# Designing a minibinder for fatty acid oxidation complex subunit alpha

Target: MKIFILRHGEAENFANTDAERQLTPRGRTESEAVAQACKARGFAHFDKVLVSPYIRAQQTWQETSAHFSAKSIQTCEDITPYGQSDQVFDFANAMIDVEKIETLLFVSHLPLVGYLTSEFVKDMTPPMFPTSGLVCIEFDPQTQRGEVLWHSKP

Starting binder: DDELFRRLSRYMMEYLKSLQSEADSEVNSLKLTRLPNGDDEDDEDSPRFLAEYFDKHGNELGAYEFTV

Computed backbone of the complex, before any changes:
């Protein structure tokens, strides 16, 4: 099955709260472009999408919707910047098994996107994600083994 | 106590190790600093960070500002 990990697009530096920081015009453009490139690789439909409640992550998903579609979209409180990668990995594995997920997309933040990549790919140090960075992982839920197939940067 | 800063510091140290494994890497150390927000400290300010990279002689190789 395939795991996709997307860091939100470039966001404004200031808002009333961190959770309310919105995408810049560049962040919107780059998020759409990464989604378009992913679609060109043959991946545009997801069984499940987990999106951080933070506005910049929600807006990133919205900008991808010109190219992406999903069977199920869920706001996930556990994938904020404070998310614990081991707990998220365990939650994702249970979901994959129960819901028979073949394609799973996370829309999240630093540092979690890096740590979460290493949960799925145990022999890899956490990679650096630019804003709108997207990683694709081939993951076998039975063996718990994964391999990064590619990463796309805007 | 800045939990986000500690998590990012650990993350950036792991990233430093991956840079150092490259055959021609000059990177020896990294410094992470939480930047102060602008003129109005009473507003809910977004966390901002500066990553600075140094060679074995302490010369700065690069610096990048980022957010989460």
């Amino acid at each position: 099955m395939k795991i996709f990990i997307l860091r939100h697009g470039e966001a404004e530096n200031f808002a009333n709260t961190d959770a309310e920081r919105q995408l810049t015009p560049r962040g919107r453009t780059e998020s759409e472009a990464v989604a378009q490139a992913c679609k060109a690789r043959g991946f545009a439909h997801f069984d499940k999408v987990l999106v951080s409640p933070y506005i910049r992550a929600q807006q990133t998903w919205q900008e991808t919707s010109a190219h992406f579609s999903a069977k199920s979209i869920q706001t996930c409180e556990d994938i904020t910047p404070y998310g614990q990668s081991d707990q998220v990995f365990d939650f994702a594995n249970a979901m994959i098994d129960v819901e028979k997920i073949e394609t799973l997309l996370f829309v999240s933040h630093l540092p979690l996107v890096g740590y979460l990549t290493s949960e799925f790919v145990k022999d890899m140090t956490p990679p650096m994600f630019p804003t709108s960075g997207l990683v694709c992982i081939e993951f076998d839920p039975q063996t718990q083994r994964g391999e990064v197939l590619w990463h796309s940067k805007p | 106590d800045d939990e986000l800063f500690r998590r990012l510091s650990r993350y950036m140290m792991e990233y430093l190790k991956s840079l150092q494994s490259e055959a021609d890497s000059e990177v020896n150390s990294l410094k992470l600093t939480r930047l102060p927000n602008g003129d109005d400290e009473d507003d809910e300010d977004s966390p901002r960070f500066l990553a600075e990279y140094f060679d074995k002689h302490g010369n700065e190789l690069g610096a990048y500002e980022f957010t989460v």

Every structure and binding effect described here is predicted by computation, not measured.

## 1. L4I, E14S, Y15L

Problem: What do L4I, E14S and Y15L, all in the binder's first helix, do to the starting design?

Solution: Predicted affinity decreases, and the starting design stays. Binder L4, E14 and Y15 originally rest against target Y82, P126 and M128, respectively. The variant cannot be placed reliably, so its contacts are unknown, though the smaller side chains at 14 and 15 may cover less surface.

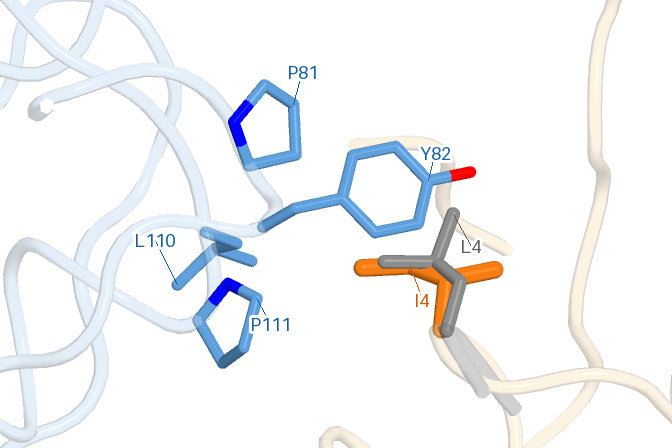
L4I near target P81, Y82, L110 and P111, with the old side chain gray, the new one orange and target residues blue. In every panel, a dashed line is a polar contact in that particular model; only those that persist from model to model count as bonds in the text.

## 2. R7S, Y11F

Problem: How does the starting design respond to R7S and Y11F in the same helix?

Solution: Predicted affinity increases, making this the best design so far. Binder F11 gives up tyrosine's hydrogen bond to the target P127 backbone, but keeps touching target L110, P111, Y115, P126 and M128 and now lies against G114 and P127. This largely nonpolar patch plausibly suits a plain aromatic ring.

Binder S7 trades arginine's hydrogen bonds to target G83 and Q84 for one from its backbone to target Y115. Elsewhere, binder L4 gains target P81, while binder S46 and V68 lose some contacts. Neither substitution can be credited alone.

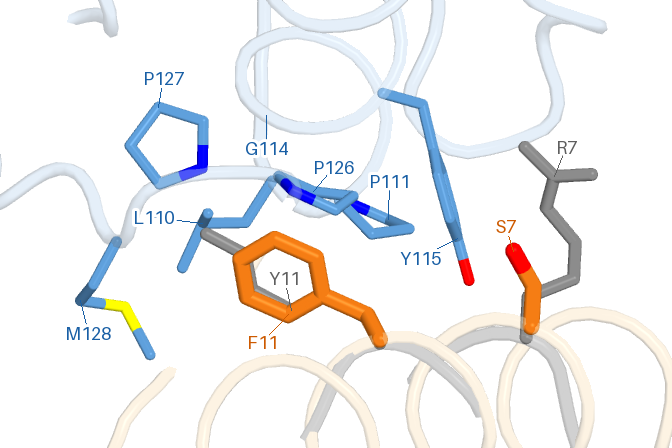
Y11F and R7S, with target L110, P111, Y115, P126 and M128.

## 3. L8E, T67S

Problem: What follows from L8E in the first helix and T67S in the third strand?

Solution: A large decrease in predicted affinity follows, with no dependable binding pose. In the best design so far, binder L8 touches target P111, and binder T67 hydrogen-bonds to target R7 and R21. Serine keeps threonine's hydroxyl, so a charge beside the nonpolar proline seems the likelier problem.

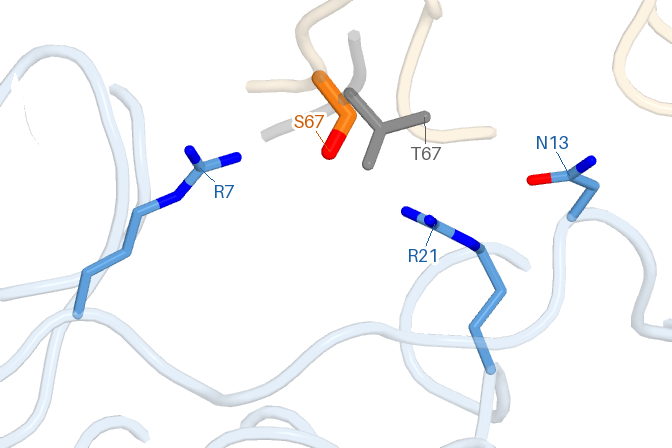
T67S, with target R7, N13 and R21.

## 4. Y15R, R48K, V68L

Problem: How does the binder fare with helical Y15R, second-strand R48K and C-terminal V68L?

Solution: Predicted affinity decreases sharply. Beforehand, binder Y15 meets target M128, binder R48 meets target F14, and binder V68 sits against target P81 and L110, its backbone bonded to target R21 and R56. The variant's placement is uncertain. Arginine may suit methionine poorly, or leucine may crowd the terminal site.

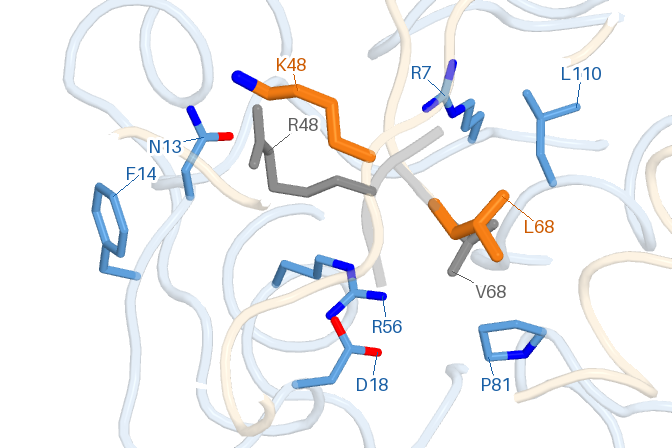
V68L and R48K, with target F14, R56, P81 and L110.

## 5. L4V, F11W

Problem: What happens when the first helix receives L4V and F11W?

Solution: The result is a steep decrease in predicted affinity and no trustworthy pose. Valine has less reach than binder L4, which touches target P81 and Y82. Tryptophan may be too bulky for the space binder F11 fills among target L110, P111, Y115 and M128.

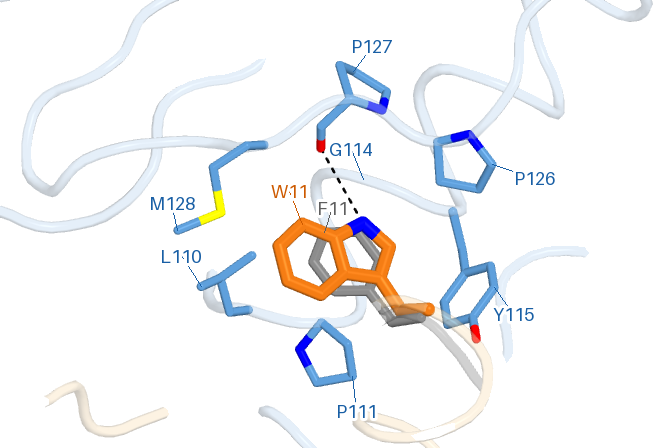
F11W, with target L110, P111, Y115, P126 and M128.

## 6. S7R, L8D

Problem: What is the effect of the neighboring helical substitutions S7R and L8D?

Solution: Predicted affinity decreases greatly, and the model settles on no clear pose. Binder S7 had a backbone bond to target Y115, but arginine is already compatible with this position in the starting design. Suspicion therefore falls on aspartate, which, like glutamate in variant 3, replaces the leucine facing target P111 with an acid.

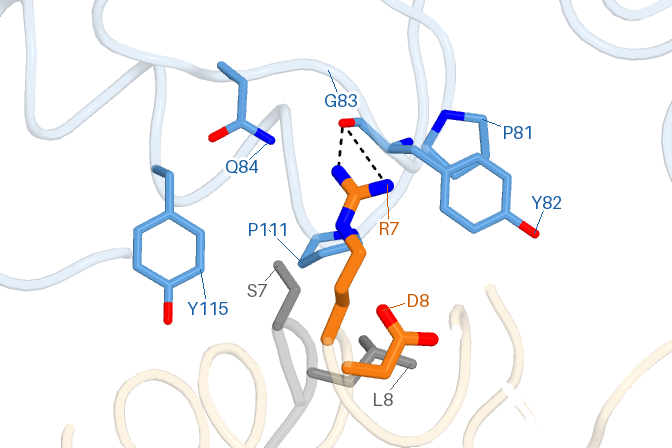
S7R and L8D, with target G83, Q84, P111 and Y115.

## 7. F11K, E65D, F66L

Problem: How does helical F11K perform alongside E65D and F66L in the third strand?

Solution: Predicted affinity decreases by a wide margin, leaving the pose unresolved. Binder E65 and F66 have no lasting target contacts to lose, although they could support the fold. Binder F11 has an extensive nonpolar contact around target P111 and M128, where burying a charged lysine is probably costly.

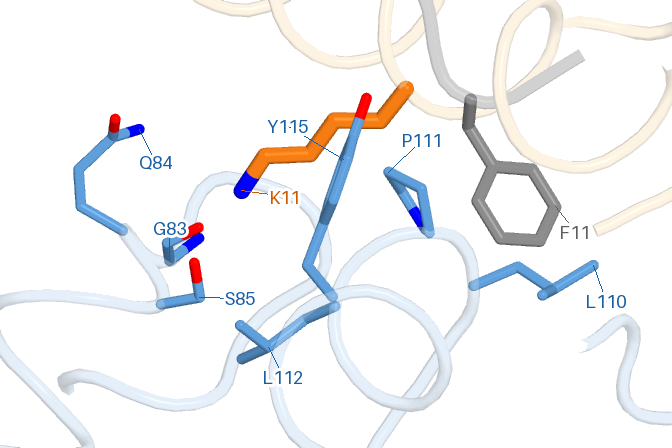
F11K laid onto the earlier design's pose, with target L110, P111, L112 and Y115.

## 8. L4I, P47Y

Problem: What comes of pairing L4I in the helix with P47Y in a loop?

Solution: Predicted affinity decreases, so variant 2 remains the best design so far. Binder I4 keeps target P81 and Y82 and adds P111. Binder P47 touches target D18, whereas Y47 also reaches T17 and R21 and hydrogen-bonds to the D18 backbone. These gains do not explain the result; losing proline's rigidity might.

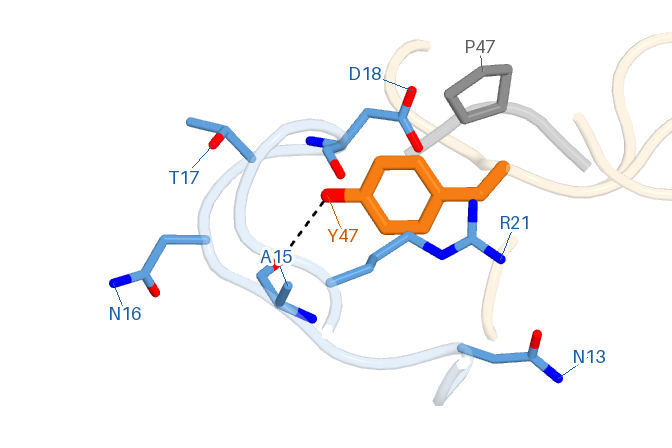
P47Y, with target T17, D18 and R21.

## 9. S7R, R48Y

Problem: Does helical S7R combined with second-strand R48Y change predicted binding?

Solution: It decreases predicted affinity. Binder R7 keeps the backbone bond to target Y115, adds bonds to the target Y82 and G83 backbone, and touches Q84. Position 48 moves from target F14 to a hydrogen bond with N13. Meanwhile, binder F11 loses target G114, binder E14 loses target P126, and binder P47 shifts from target D18 to R21. The losses may outweigh the gains.

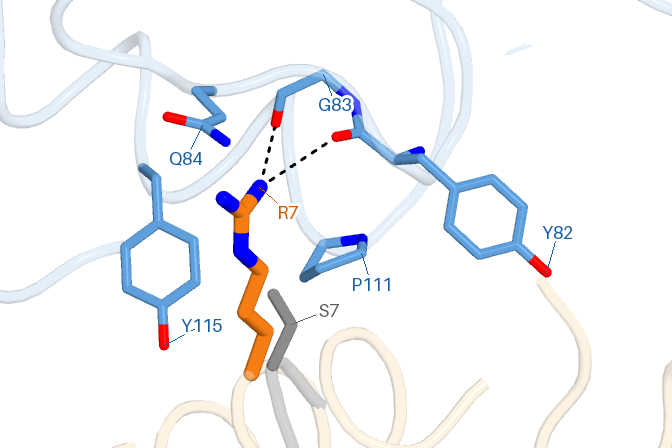
S7R, with target Y82, G83, Q84 and Y115.

## 10. S21A, S46T

Problem: What do S21A in the first helix and S46T in a loop accomplish?

Solution: Predicted affinity increases, and both substitutions enter the best design so far. Binder S46 only grazes the target around N13 to R21, while T46, with its extra methyl group, rests against R21. Binder position 21 has no stable target contact either way, though alanine generally favors helices. Either effect could contribute.

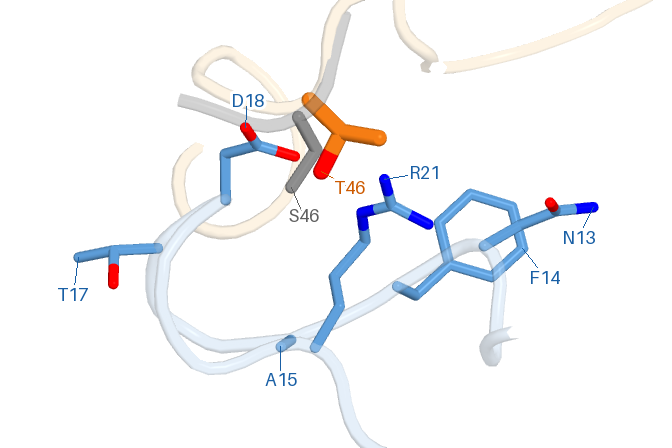
S46T, with target N13, D18 and R21.

## 11. E14D, R48F

Problem: How does the design respond to helical E14D and second-strand R48F?

Solution: Predicted affinity decreases. Binder D14 keeps glutamate's contact with target P126 and adds T125. Binder F48 touches target N13, where R48 now has no consistent partner. The contacts offer no explanation for the decrease.

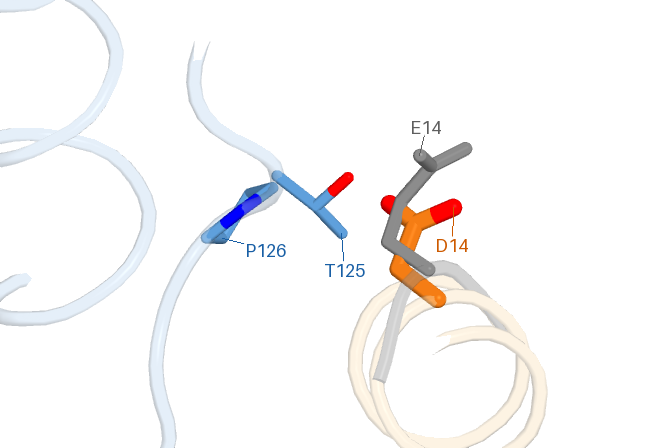
E14D, with target T125 and P126.

## 12. L4F, F11E, E14R, D42E

Problem: What results from L4F, F11E and E14R in the helix, plus D42E in a loop?

Solution: The decrease in predicted affinity is large, and no credible pose emerges. Previously, binder L4 meets target P81 and Y82, binder E14 meets target P126, and binder D42 brushes target A15 and N16. The main suspect is F11E, which puts a charge in the nonpolar patch, but the other substitutions may share the blame.

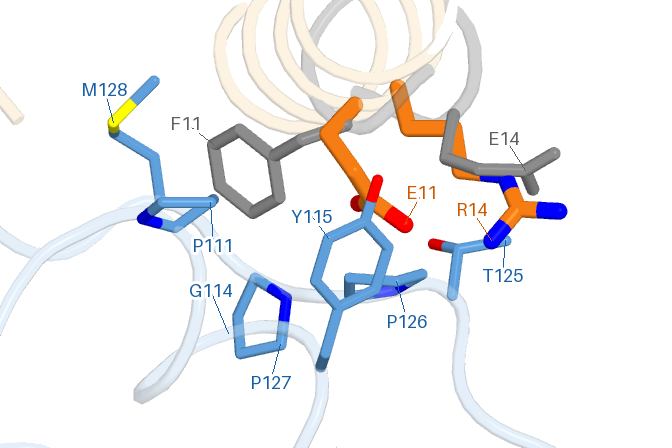
F11E and E14R laid onto the earlier design's pose, with target P111, Y115, P126 and M128.

## 13. S7R, R48F, Y64Q, T67D

Problem: What happens with helical S7R and the strand substitutions R48F, Y64Q and T67D?

Solution: Predicted affinity increases, and this becomes the best design so far. Binder D67 retains threonine's backbone bond to target R7 and adds salt bridges to target R7 and R21, a natural pairing of opposite charges. Binder F48 gains contact with target N13 and R21. Binder R7 adds hydrogen bonds to target G83 and Q84, while position 64 stays without a regular partner.

S7R and R48F also occur in variants with decreased predicted affinity, so the salt bridges are an attractive explanation, though T67D is not tested alone.

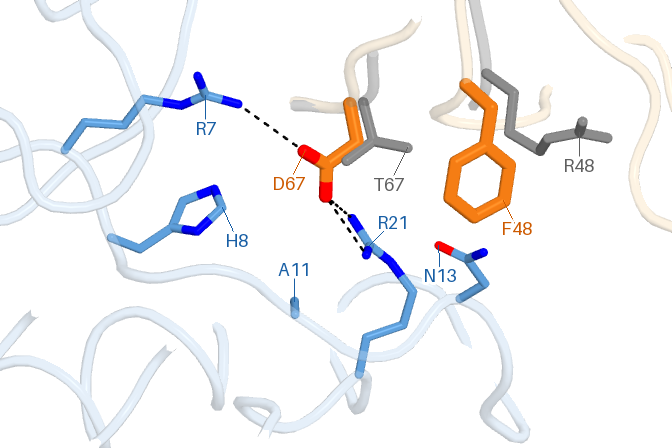
T67D and R48F, with target R7, N13 and R21.

## 14. E14D, T46S

Problem: What changes when E14D in the helix and T46S in the loop each remove a carbon?

Solution: Predicted affinity is essentially unchanged, and variant 13 is retained. Binder D14 again adds target T125 to the contact with P126. Neither threonine nor serine at binder position 46 engages the target consistently, which suggests that the methyl group matters little in this setting.

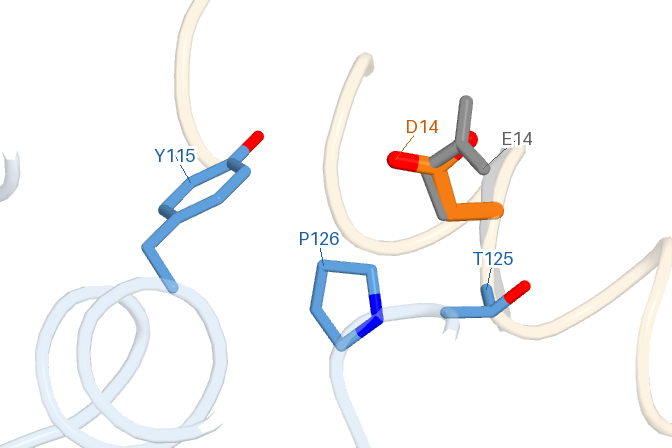
E14D, with target Y115, T125 and P126.

## 15. R10K, E14A, D67N

Problem: How do helical R10K and E14A work together with third-strand D67N?

Solution: Predicted affinity decreases. Binder N67 keeps the backbone bond to target R7 and gains a hydrogen bond to target N13, but, being neutral, loses the salt bridges. Binder A14 only skims target P126, and position 10 remains marginal to target Y115. Binder N37 gains a bond to the target N13 backbone, while binder F48 loses target R21. The result fits a role for the charge at 67 without isolating it.

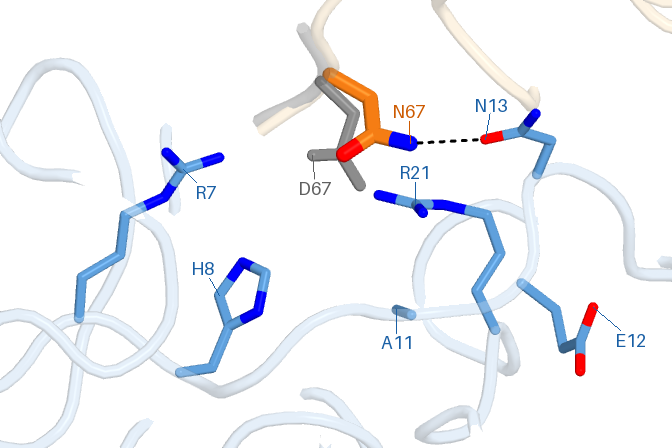
D67N, with target R7, N13 and R21.

## 16. D2S, L8V, E14D

Problem: What is the effect of D2S near the N-terminus with helical L8V and E14D?

Solution: Predicted affinity increases, and all these substitutions are kept. Binder position 2 has no persistent contact, V8 touches target P111 more lightly than leucine does, and D14 stays against target P126. Binder S18 gains target T125, while binder R7 loses its backbone bond to target Y115. The contacts do not clearly account for the increase.

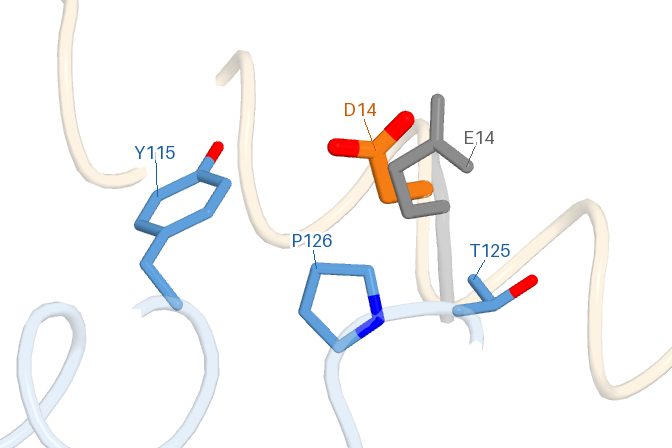
E14D, with target Y115, T125 and P126.

## What the target wants from a binder

Variant 16 is the best overall, with a confidently modelled interface and a large increase in predicted affinity over the starting design.

Final binder: DSELFRRVSRFMMDYLKSLQAEADSEVNSLKLTRLPNGDDEDDEDTPFFLAEYFDKHGNELGAQEFDV

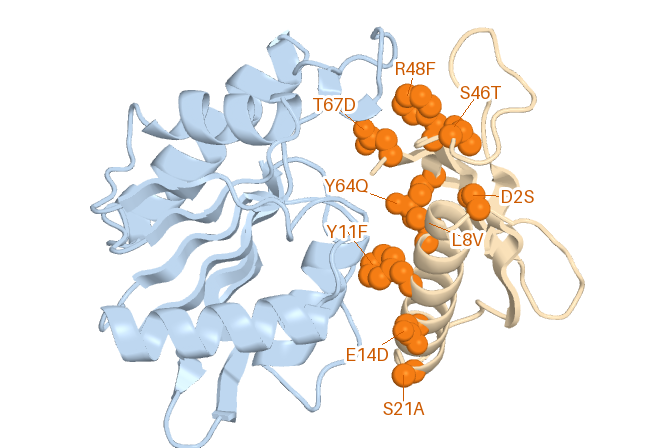
The final complex, with the target pale blue, the binder pale orange and side chains that differ from the start as orange spheres.

Along the binder's first helix, the predictions favor phenylalanine at 11, set among target L110, P111, Y115 and P126 to M128. Binder M12 and Y15 cover target M128, binder L4 and R7 engage target Y82 and its surroundings, and either acid at 14 can meet target P126. Position 8 accepts nonpolar leucine or valine.

At the C-terminus, the predictions favor aspartate at 67, paired with target R7 and R21, and F48 nearby against target N13 and R21. Binder V68 fits against target P81 and L110, with its backbone bonded to target R21 and R56.

The predictions argue against acids at 8 and against charges or tryptophan at 11, although each appears only alongside other substitutions. They also suggest keeping Y15, P47 and V68, and show that added contacts alone do not ensure higher predicted affinity.